The starting design was an antibody Fv set against the helices of YdgT, a transcription modulator from Enterobacteriaceae. Every structure and outcome here was computed by a prediction model rather than measured, and real binding may differ.

Target sequence: MTVLDYLLKFRKVSSLDNLEKLYDHLNYSLTNTEELINMYRAADHRRAELVSGGRLYDVGQVPKSVWRFVQ

Starting design: VH: EVQLVESGGGLVQPGGSLRLSCAASGYSSRGNEFHWVRQAPGKGLEWVARVRTLGEETSYNQKFKGRFTLSVDNSKNTAYLQMNSLRAEDTAVYYCARLNLLWWGQGTLVTVSS VL: DIQMTQSPSSLSASVGDRVTITCRSSQSLIDPNGKSSLHWYQQKPGKAPKLLIYTASTLNSGVPSRFSGSGSGTDFTLTISSLQPEDFATYFCSQDVQPIFTFGQGTKVEIK

This is the structural model for those sequences.
């Protein structure tokens, strides 16, 4: 699955709490390096969206200013 | 900003024991495995062990033949490397890494010397 | 046991040079997804390694486009198209197709 594929899975949830539950499940179940890296990037992207009031960004288009709130 | 912080390194005499810790923090810090990788002065990278955080499955480099034991405390997002019967050739910087090796700590130095 | 052999062990180069490093494995690194589980790392003196390329040819985020990886199965190449001052480092290949990791012995790239 690509970064976008994982991002679309994460976009099915609307809270940070539910995002972290889905992240924890995927993080424990995946073993392939490429899948994990793609999943990790999608999770961070979705964290950025949720801390921006749920605002959606295309992959690679999260503004630098938003990343300050993803900690 | 993922941080991996190793601790517990230092000077120890041959035959001694040392326990290294690796604490993970920050967003995306929770990986599915912890690894230890070591590097002797002027030498290459040597994989030591890994532990999956689910089900405590471990794998070891056979070179260490039961002298080293890796464990994890998931409640603290922390891995431990117990090193026993240390020898001079175990002198190295020990790095903690989360698997698929996006994240590395800065390392902790272990010196085994009389 | 999968053994990883890098060539050369060291090289001297000038800024602007094209640099090629090879990595060979004793067994195929093709994973169940048909991808090669071969990764490249850069390590500067006194620093931890950094992931450059994963799955033979995919650049990690933030890695300059002058870095590229190629190869499949057992034979792999890391290329730096135009060497920059910050690229003087040691480069390692690694495999994780098995539940154990192995690294190549490293290739030191030094300023000429």
């Amino acid at each position: 699955m690509t970064v976008l594929d994982y991002l679309l899975k994460f976009r099915k949830v609307s809270s940070l709490d539910n995002l972290e539950k889905l992240y924890d499940h995927l993080n424990y179940s995946l073993t392939n390096t490429e899948e994990l890296i793609n999943m990790y990037r999608a999770a961070d992207h979705r964290r950025a969206e949720l801390v921006s009031g749920g605002r959606l960004y295309d992959v690679g288009q999260v503004p630098k200013s938003v990343w300050r709130f993803v900690q | 900003e993922v941080q991996l912080v190793e601790s517990g390194g230092g000077l120890v005499q041959p035959g001694g024991s040392l326990r290294l810790s690796c604490a993970a923090s920050g967003y995306s810090s929770r990986g599915n495995e912890f690894h230890w990788v070591r590097q002797a002065p002027g030498k290459g990278l040597e994989w030591v062990a890994r532990v999956r955080t689910l089900g405590e499955e471990t794998s070891y480099n056979q070179k260490f033949k039961g002298r080293f034991t890796l464990s994890v405390d998931n409640s603290k997002n922390t891995a431990y490397l117990q090193m026993n019967s240390l020898r001079a050739e175990d002198t190295a910087v020990y790095y903690c890494a989360r698997l698929n090796l996006l994240w590395w700590g800065q390392g902790t130095l272990v010196t085994v010397s009389s | 046991d999968i053994q990883m052999t890098q060539s050369p062990s060291s090289l001297s180069a000038s800024v602007g040079d094209r640099v090629t490093i090879t990595c060979r494995s004793s067994q195929s690194l093709i994973d169940p997804n048909g991808k090669s589980s071969l990764h490249w790392y850069q390590q500067k003196p006194g620093k931890a390694p950094k992931l450059l390329i994963y799955t033979a040819s995919t650049l990690n985020s933030g890695v300059p486009s002058r870095f590229s990886g190629s190869g499949s199965g057992t034979d792999f190449t890391l290329t730096i198209s135009s060497l920059q001052p910050e690229d003087f480092a040691t480069y390692f290949c690694s495999q994780d197709v098995q539940p154990i990791f192995t690294f190549g012995q490293g290739t030191k790239v030094e300023i000429k």

Binder residues carry H: (heavy) or L: (light) and are numbered sequentially along each chain, without an antibody numbering scheme. Unprefixed residues belong to the target.

The first heavy loop, CDR-H1, laid H:Y27 against R47 and the target's C-terminus, while H:R30 formed salt bridges with E20 and D24. CDR-H2 met Y28, and CDR-H3 reached T33 and Y40. The light chain covered N32, T33, E34, I37 and R41. This design served as the current lead, and each step was built on and compared with the lead of its time.

Step 1 tried H:Y27K/H:T53W/L:N33S. H:Y27 had rested against R47, V70 and Q71, H:T53 in CDR-H2 had no stable partner, and L:N33 in CDR-L1 grazed N32. The set was expected to weaken the complex and was dropped. The model could not place the variant reliably, so no single mutation could be blamed.

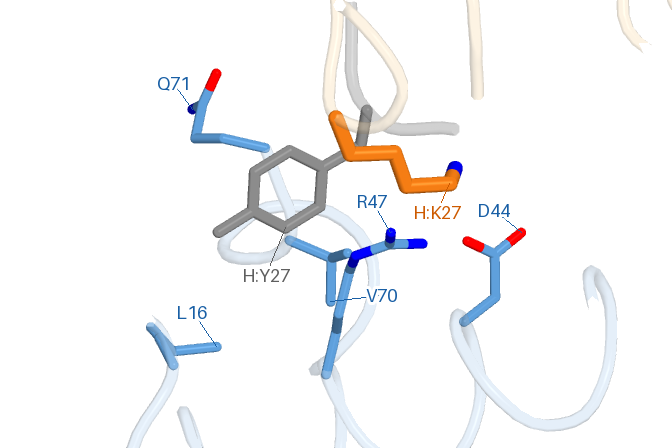
H:Y27K near L16, D44, R47, V70 and Q71, with the old side chain gray, the new one orange and target residues blue. These views use one predicted model apiece and draw its polar contacts as dashes; the text goes by what most predictions agree on, which may be fewer bonds.

Step 2 tried H:Y27I/H:G31D/H:R52H. Besides the same tyrosine, this replaced a CDR-H1 glycine that skimmed N27 and Y40, and a CDR-H2 arginine hydrogen-bonded to the Y28 backbone. From what the model said, the set likely diminished binding. No dependable pose emerged, though histidine may have been too short to keep the arginine's bond.

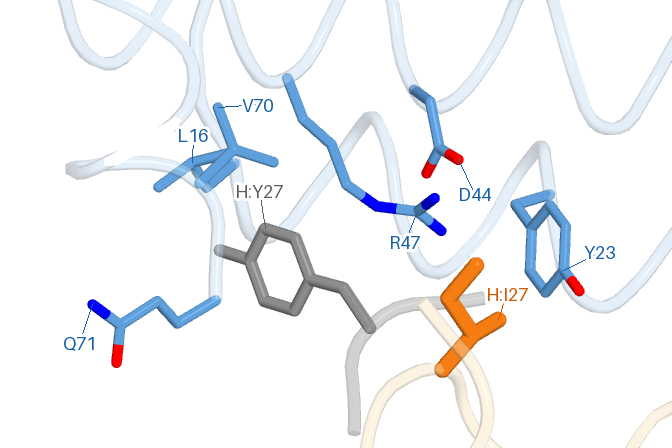
H:Y27I laid onto the earlier design's pose, with L16, Y23, D44, R47, V70 and Q71.

Step 3 tried L:N33K, at the asparagine that grazed N32. The predicted classification was affinity-neutral, and the current lead stayed. The lysine formed a salt bridge with E35, perhaps repaying little more than the cost of taking water away from both charges.

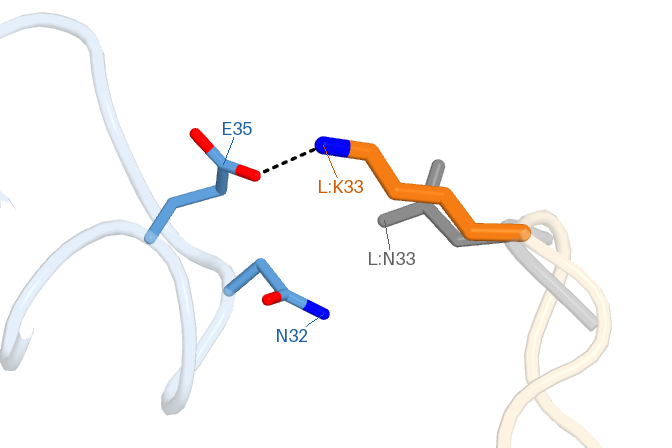
L:N33K beside target residues N32 and E35.

Step 4 tried H:L54I in CDR-H2, where leucine leaned on Y28. The mutation was expected to leave the complex about unchanged and was not kept. Isoleucine also leaned on Y28 and added a backbone hydrogen bond to it, but the two isomers apparently served equally well.

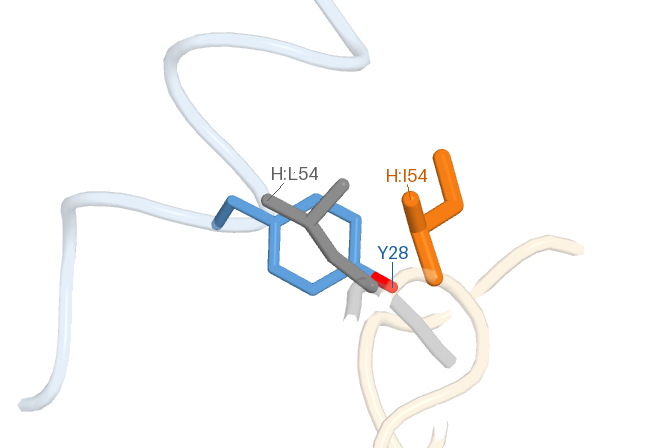
H:L54I beside Y28, with the old binder laid onto the new pose.

Step 5 tried H:Y27R, replacing the ring that lay against R47, V70 and Q71. According to the model, it likely enhanced binding, and it became the current lead. Arginine formed a salt bridge with D44, hydrogen-bonded to the Q71 backbone and stayed against V70 and R47. H:L102 gained contact with Y40, while the hydrogen bonds from H:S28 to D44 and H:R30 to Y23 disappeared. Pairing with D44 probably outweighed both these losses and the nearby positive charge of R47.

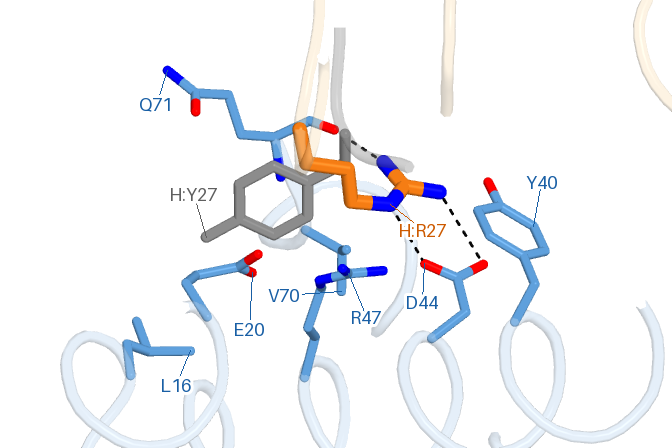
H:Y27R among L16, E20, Y40, D44, R47, V70 and Q71.

Step 6 tried H:N32K in CDR-H1, where asparagine sat against N27. The model classed the mutant as strongly affinity-reducing, and it was discarded. Its placement was uncertain, but a long, charged side chain may not have fitted where a compact amide had.

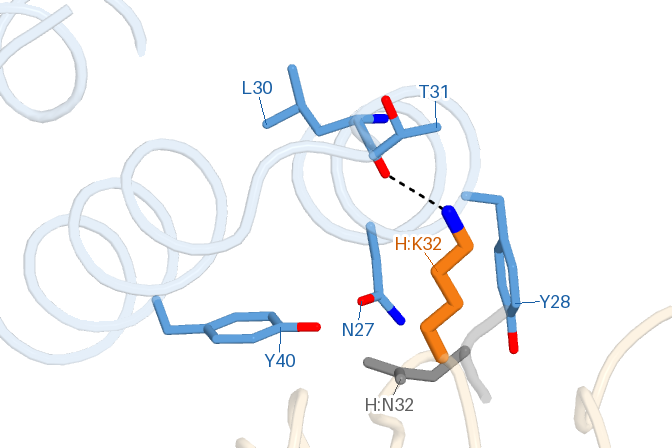
H:N32K with N27, Y28, L30, T31 and Y40.

Step 7 tried H:G31A/L:S37D. The glycine had brushed N27 and Y28, and the CDR-L1 serine had no lasting contact. The pair was expected to make little difference to the complex and was not kept. Alanine only brushed N27 and aspartate only brushed N32, suggesting that both remained peripheral.

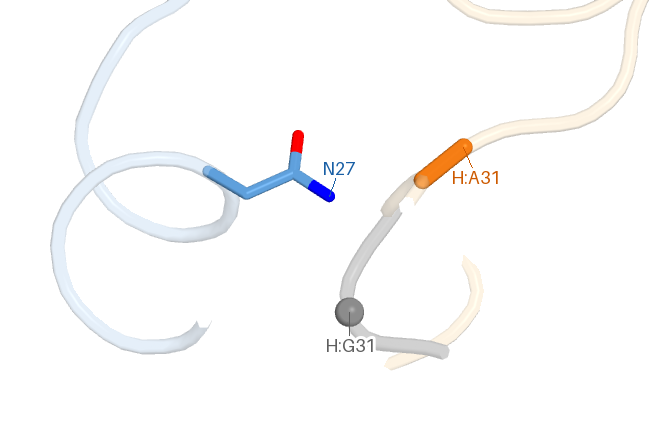
H:G31A beside N27, with the old binder laid onto the new pose.

Step 8 tried H:N100F/L:Y54L. H:N100 in CDR-H3 had hydrogen-bonded to T33 and the T31 backbone. L:Y54, a framework residue, had lain along E34, I37 and N38 and bonded to N38 and R41. By the model's account, the pair likely diminished binding greatly. There was no trustworthy pose, but neither new side chain could make those hydrogen bonds, so either might have been responsible.

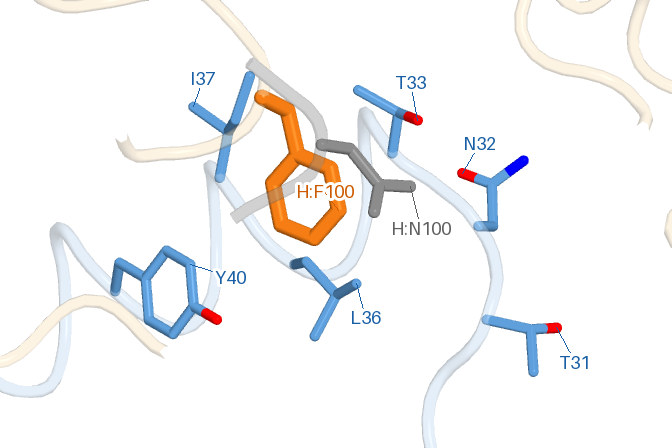
H:N100F with T31, N32, T33, L36, I37 and Y40.

Step 9 tried H:L54Y/H:L99E/L:N33S. H:L54 had touched Y28, H:L99 in CDR-H3 had nestled against L36 and Y40, and L:N33 had grazed N32. The predicted classification was strongly affinity-reducing. The variant could not be placed with confidence. Putting a carboxylate against a hydrophobic patch was a plausible cause, though it was not tested alone.

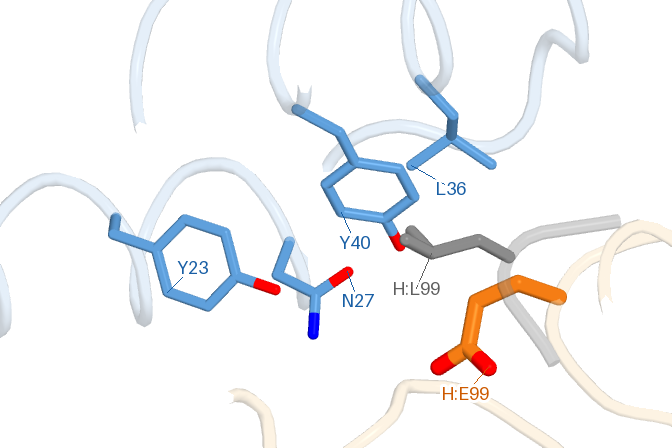
H:L99E with Y23, N27, L36 and Y40.

Step 10 tried H:L54I/H:L102V/L:D96E. The leucines had contacted Y28 and, from CDR-H3, Y40, while L:D96 in CDR-L3 hydrogen-bonded to T33. The set was expected to leave the complex about as strong, and the current lead stayed. Isoleucine kept Y28, valine met I37, and glutamate bonded to both the side chain and backbone of T33. Gains elsewhere at Y40 and T31 may have been offset by lost light-chain hydrogen bonds to N32 and N38.

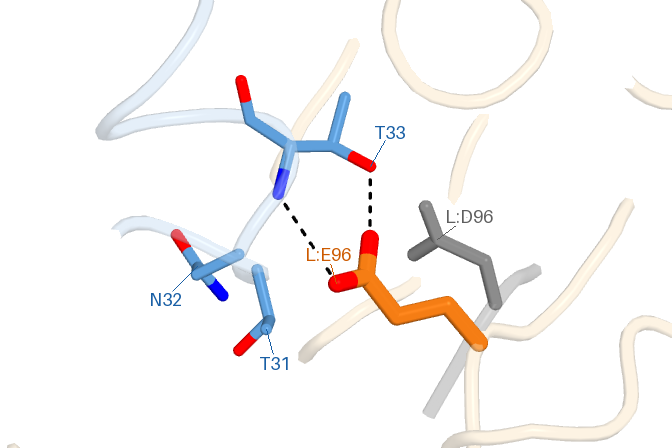
L:D96E beside T31, N32 and T33.

Step 11 tried H:L54K/H:L102A, at the leucines lying against Y28 and Y40. The model indicated that the pair likely enhanced binding, and it became the current lead. Lysine stayed on Y28, and alanine contacted I37. H:R30 now reached R47 and the Q71 backbone and regained its bond to Y23, while H:R27 no longer sat close to R47. This resettling of CDR-H1 may have helped, but neither mutation could be credited alone.

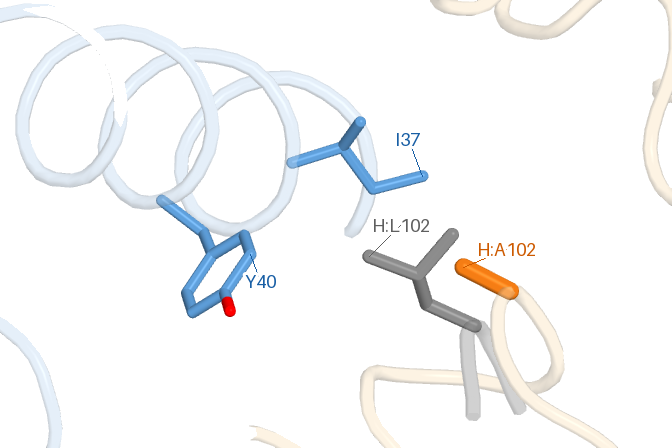
H:L102A beside I37 and Y40.

Step 12 tried H:R27Y/L:Q98K. The arginine had paired with D44, and the CDR-L3 glutamine had no regular partner. The mutant was computed to be strongly affinity-reducing and was dropped. Tyrosine only skimmed R47 and Q71, lysine lay against T31, and some heavy-chain contacts with Y28 and I37 vanished. Losing the D44 salt bridge seemed the likeliest cause.

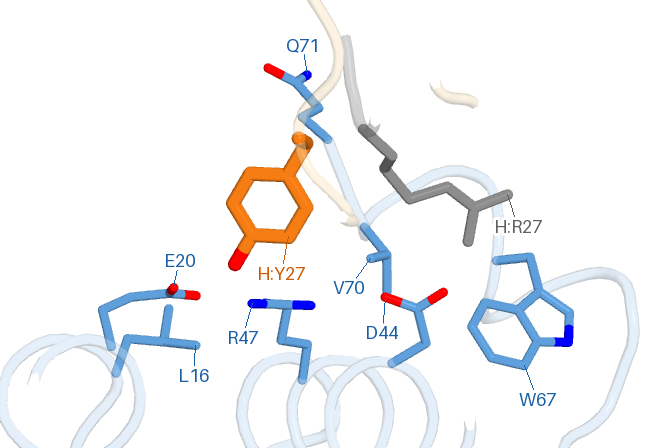
H:R27Y among L16, E20, D44, R47, W67, V70 and Q71.

Step 13 tried H:R52L, at the arginine that bonded to the Y28 backbone. The mutation was expected to weaken the complex and was not kept. Leucine found no stable contact, probably because it lacked both arginine's reach and its hydrogen-bond donors.

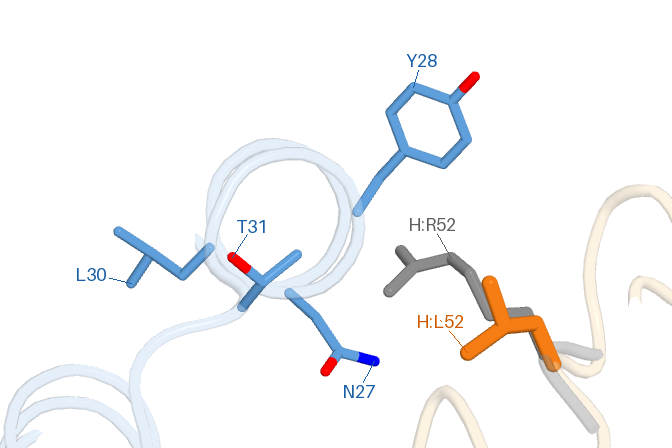
H:R52L with N27, Y28, L30 and T31.

Step 14 tried H:R30Y/L:D96S. H:R30 had formed a salt bridge with E20 and contacted Y23, N27, R47 and Q71, while L:D96 bonded to T33. From what the model said, the pair likely diminished binding sharply. Tyrosine kept contact with Y23 and N27 but lost the rest, and serine hardly reached T33. H:R27 gained a bond to Y40 but again neared the positive R47. The lost polar contacts at either mutated site could have contributed.

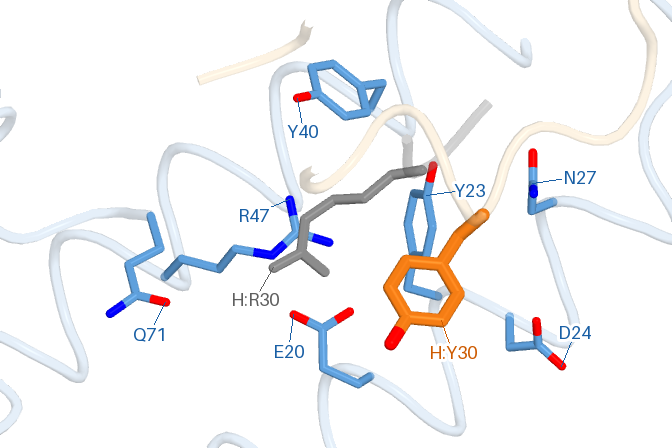
H:R30Y among E20, Y23, D24, N27, Y40, R47 and Q71.

Step 15 tried H:R27A, at the salt-bridge partner of D44. The predicted classification was affinity-reducing. Alanine made no consistent contact, and the contacts of H:T53 with Y28 and L:Y54 with N38 also loosened. As a single mutation, it supported the inference that the arginine's charge and reach were useful in themselves.

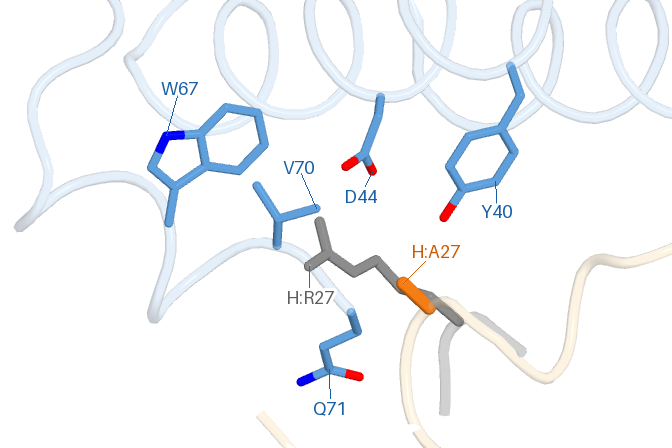
H:R27A with Y40, D44, W67, V70 and Q71.

Step 16 tried H:R27Y/H:K54Y/L:S37L. The arginine had paired with D44, the lysine had rested on Y28, and the serine had no settled contact. The set was expected to weaken the complex greatly. H:Y27 lay against D44, W67 and V70 with a backbone bond to Q71, H:Y54 bonded to D24 and N27, and L:L37 grazed N32. These contacts apparently could not make up for the missing D44 salt bridge and the departure of H:R30 from R47 and Q71.

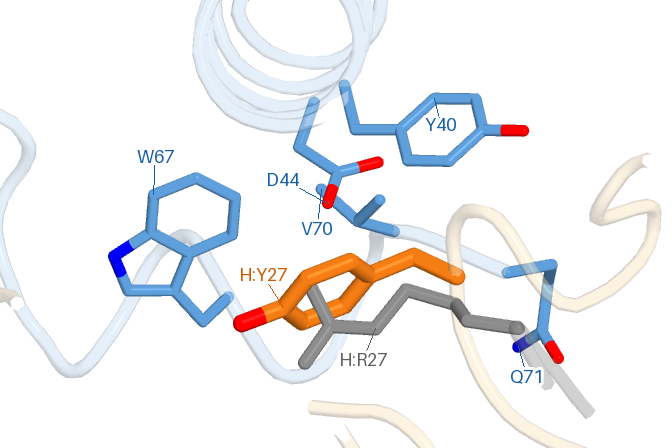
H:R27Y with Y40, D44, W67, V70 and Q71.

Step 17 tried H:G31A/H:E33D/H:L99V. The glycine had skimmed Y23, N27 and Y28, H:E33 in CDR-H1 had no stable partner, and H:L99 had covered L36, I37 and Y40. According to the model, the set likely had little effect on binding, and the current lead stayed. Alanine remained marginal, aspartate found no partner, and valine kept only Y40. A smaller hydrophobic residue seemed tolerable, although the contacts did not explain why reduced packing cost so little.

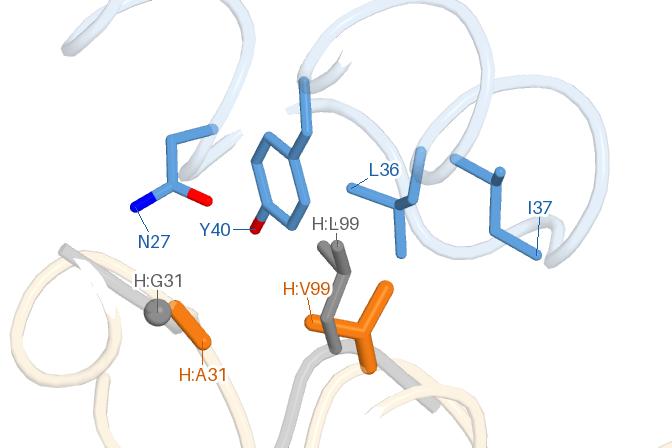
H:L99V and H:G31A with N27, L36, I37 and Y40.

Step 18 tried L:S61Q/L:Q98K/L:P99L. The CDR-L2 serine had just reached R41, and neither CDR-L3 residue held a steady contact. The model classed the mutant as affinity-enhancing, and it became the current lead. Glutamine settled against R41 and leucine against T31, while lysine found no lasting partner and H:T53 lost its bond to Y28. Added packing from the longer side chains was a plausible reason, but their shares were not separated.

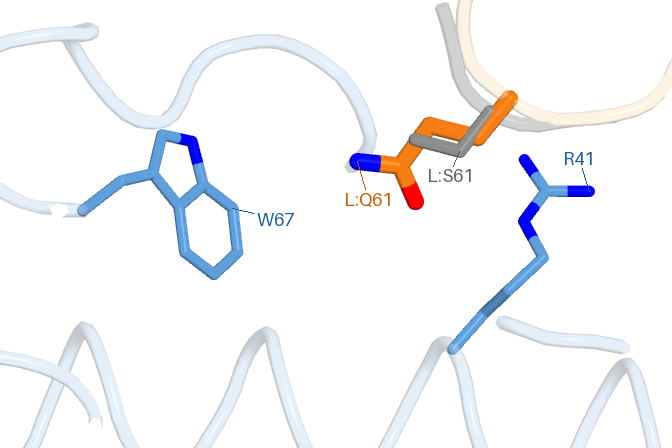
L:S61Q beside R41 and W67.

The best design overall carried H:Y27R/H:L54K/H:L102A/L:S61Q/L:Q98K/L:P99L. It was predicted to bind far better than the start, with moderate confidence in the modelled interface.

Final design: VH: EVQLVESGGGLVQPGGSLRLSCAASGRSSRGNEFHWVRQAPGKGLEWVARVRTKGEETSYNQKFKGRFTLSVDNSKNTAYLQMNSLRAEDTAVYYCARLNLAWWGQGTLVTVSS VL: DIQMTQSPSSLSASVGDRVTITCRSSQSLIDPNGKSSLHWYQQKPGKAPKLLIYTASTLNQGVPSRFSGSGSGTDFTLTISSLQPEDFATYFCSQDVKLIFTFGQGTKVEIK

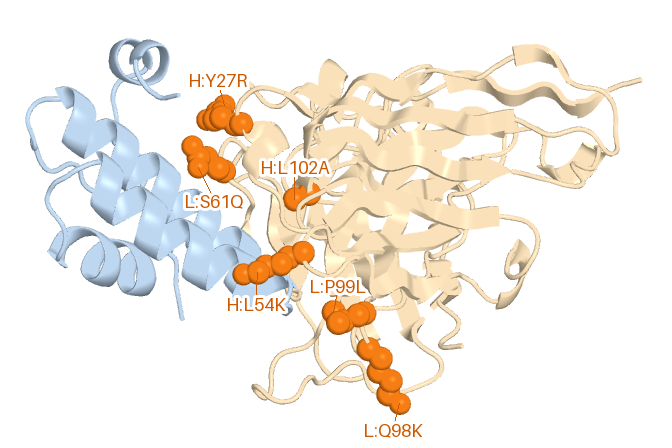
The whole final complex, with the target pale blue, the binder pale orange and side chains that differ from the start as orange spheres.

Against YdgT, the predictions favored long, positive side chains facing the acidic residues, with H:R27 at D44 and H:R30 at E20. The evidence was clearest for H:R27, where arginine outperformed both tyrosine and alanine in single mutations. Along the stretch from N27 to T33, they favored well-fitted polar groups: a compact amide at H:N32, a long donor at H:R52 and, on evidence from combined mutations, an amide at H:N100 and an acid at L:D96.

The L36, I37 and Y40 patch was best matched by nonpolar CDR-H3 residues, with leucine or valine acceptable at H:L99 and the untested H:W103 alongside. L:Y54 supplied both a ring and a hydroxyl to the neighboring surface. H:K54 with a small H:A102 was favored as a pair, as was the light-chain set that added packing at R41 and T31.

The predictions argued against lysine at H:N32 and against stripping the arginines from H:R27 or H:R52. Less directly, they disfavored tyrosine at H:R30, an acid at H:L99 and nonpolar replacements for H:N100 and L:Y54. Extra contacts alone, such as the salt bridge to E35, were not enough to improve predicted binding.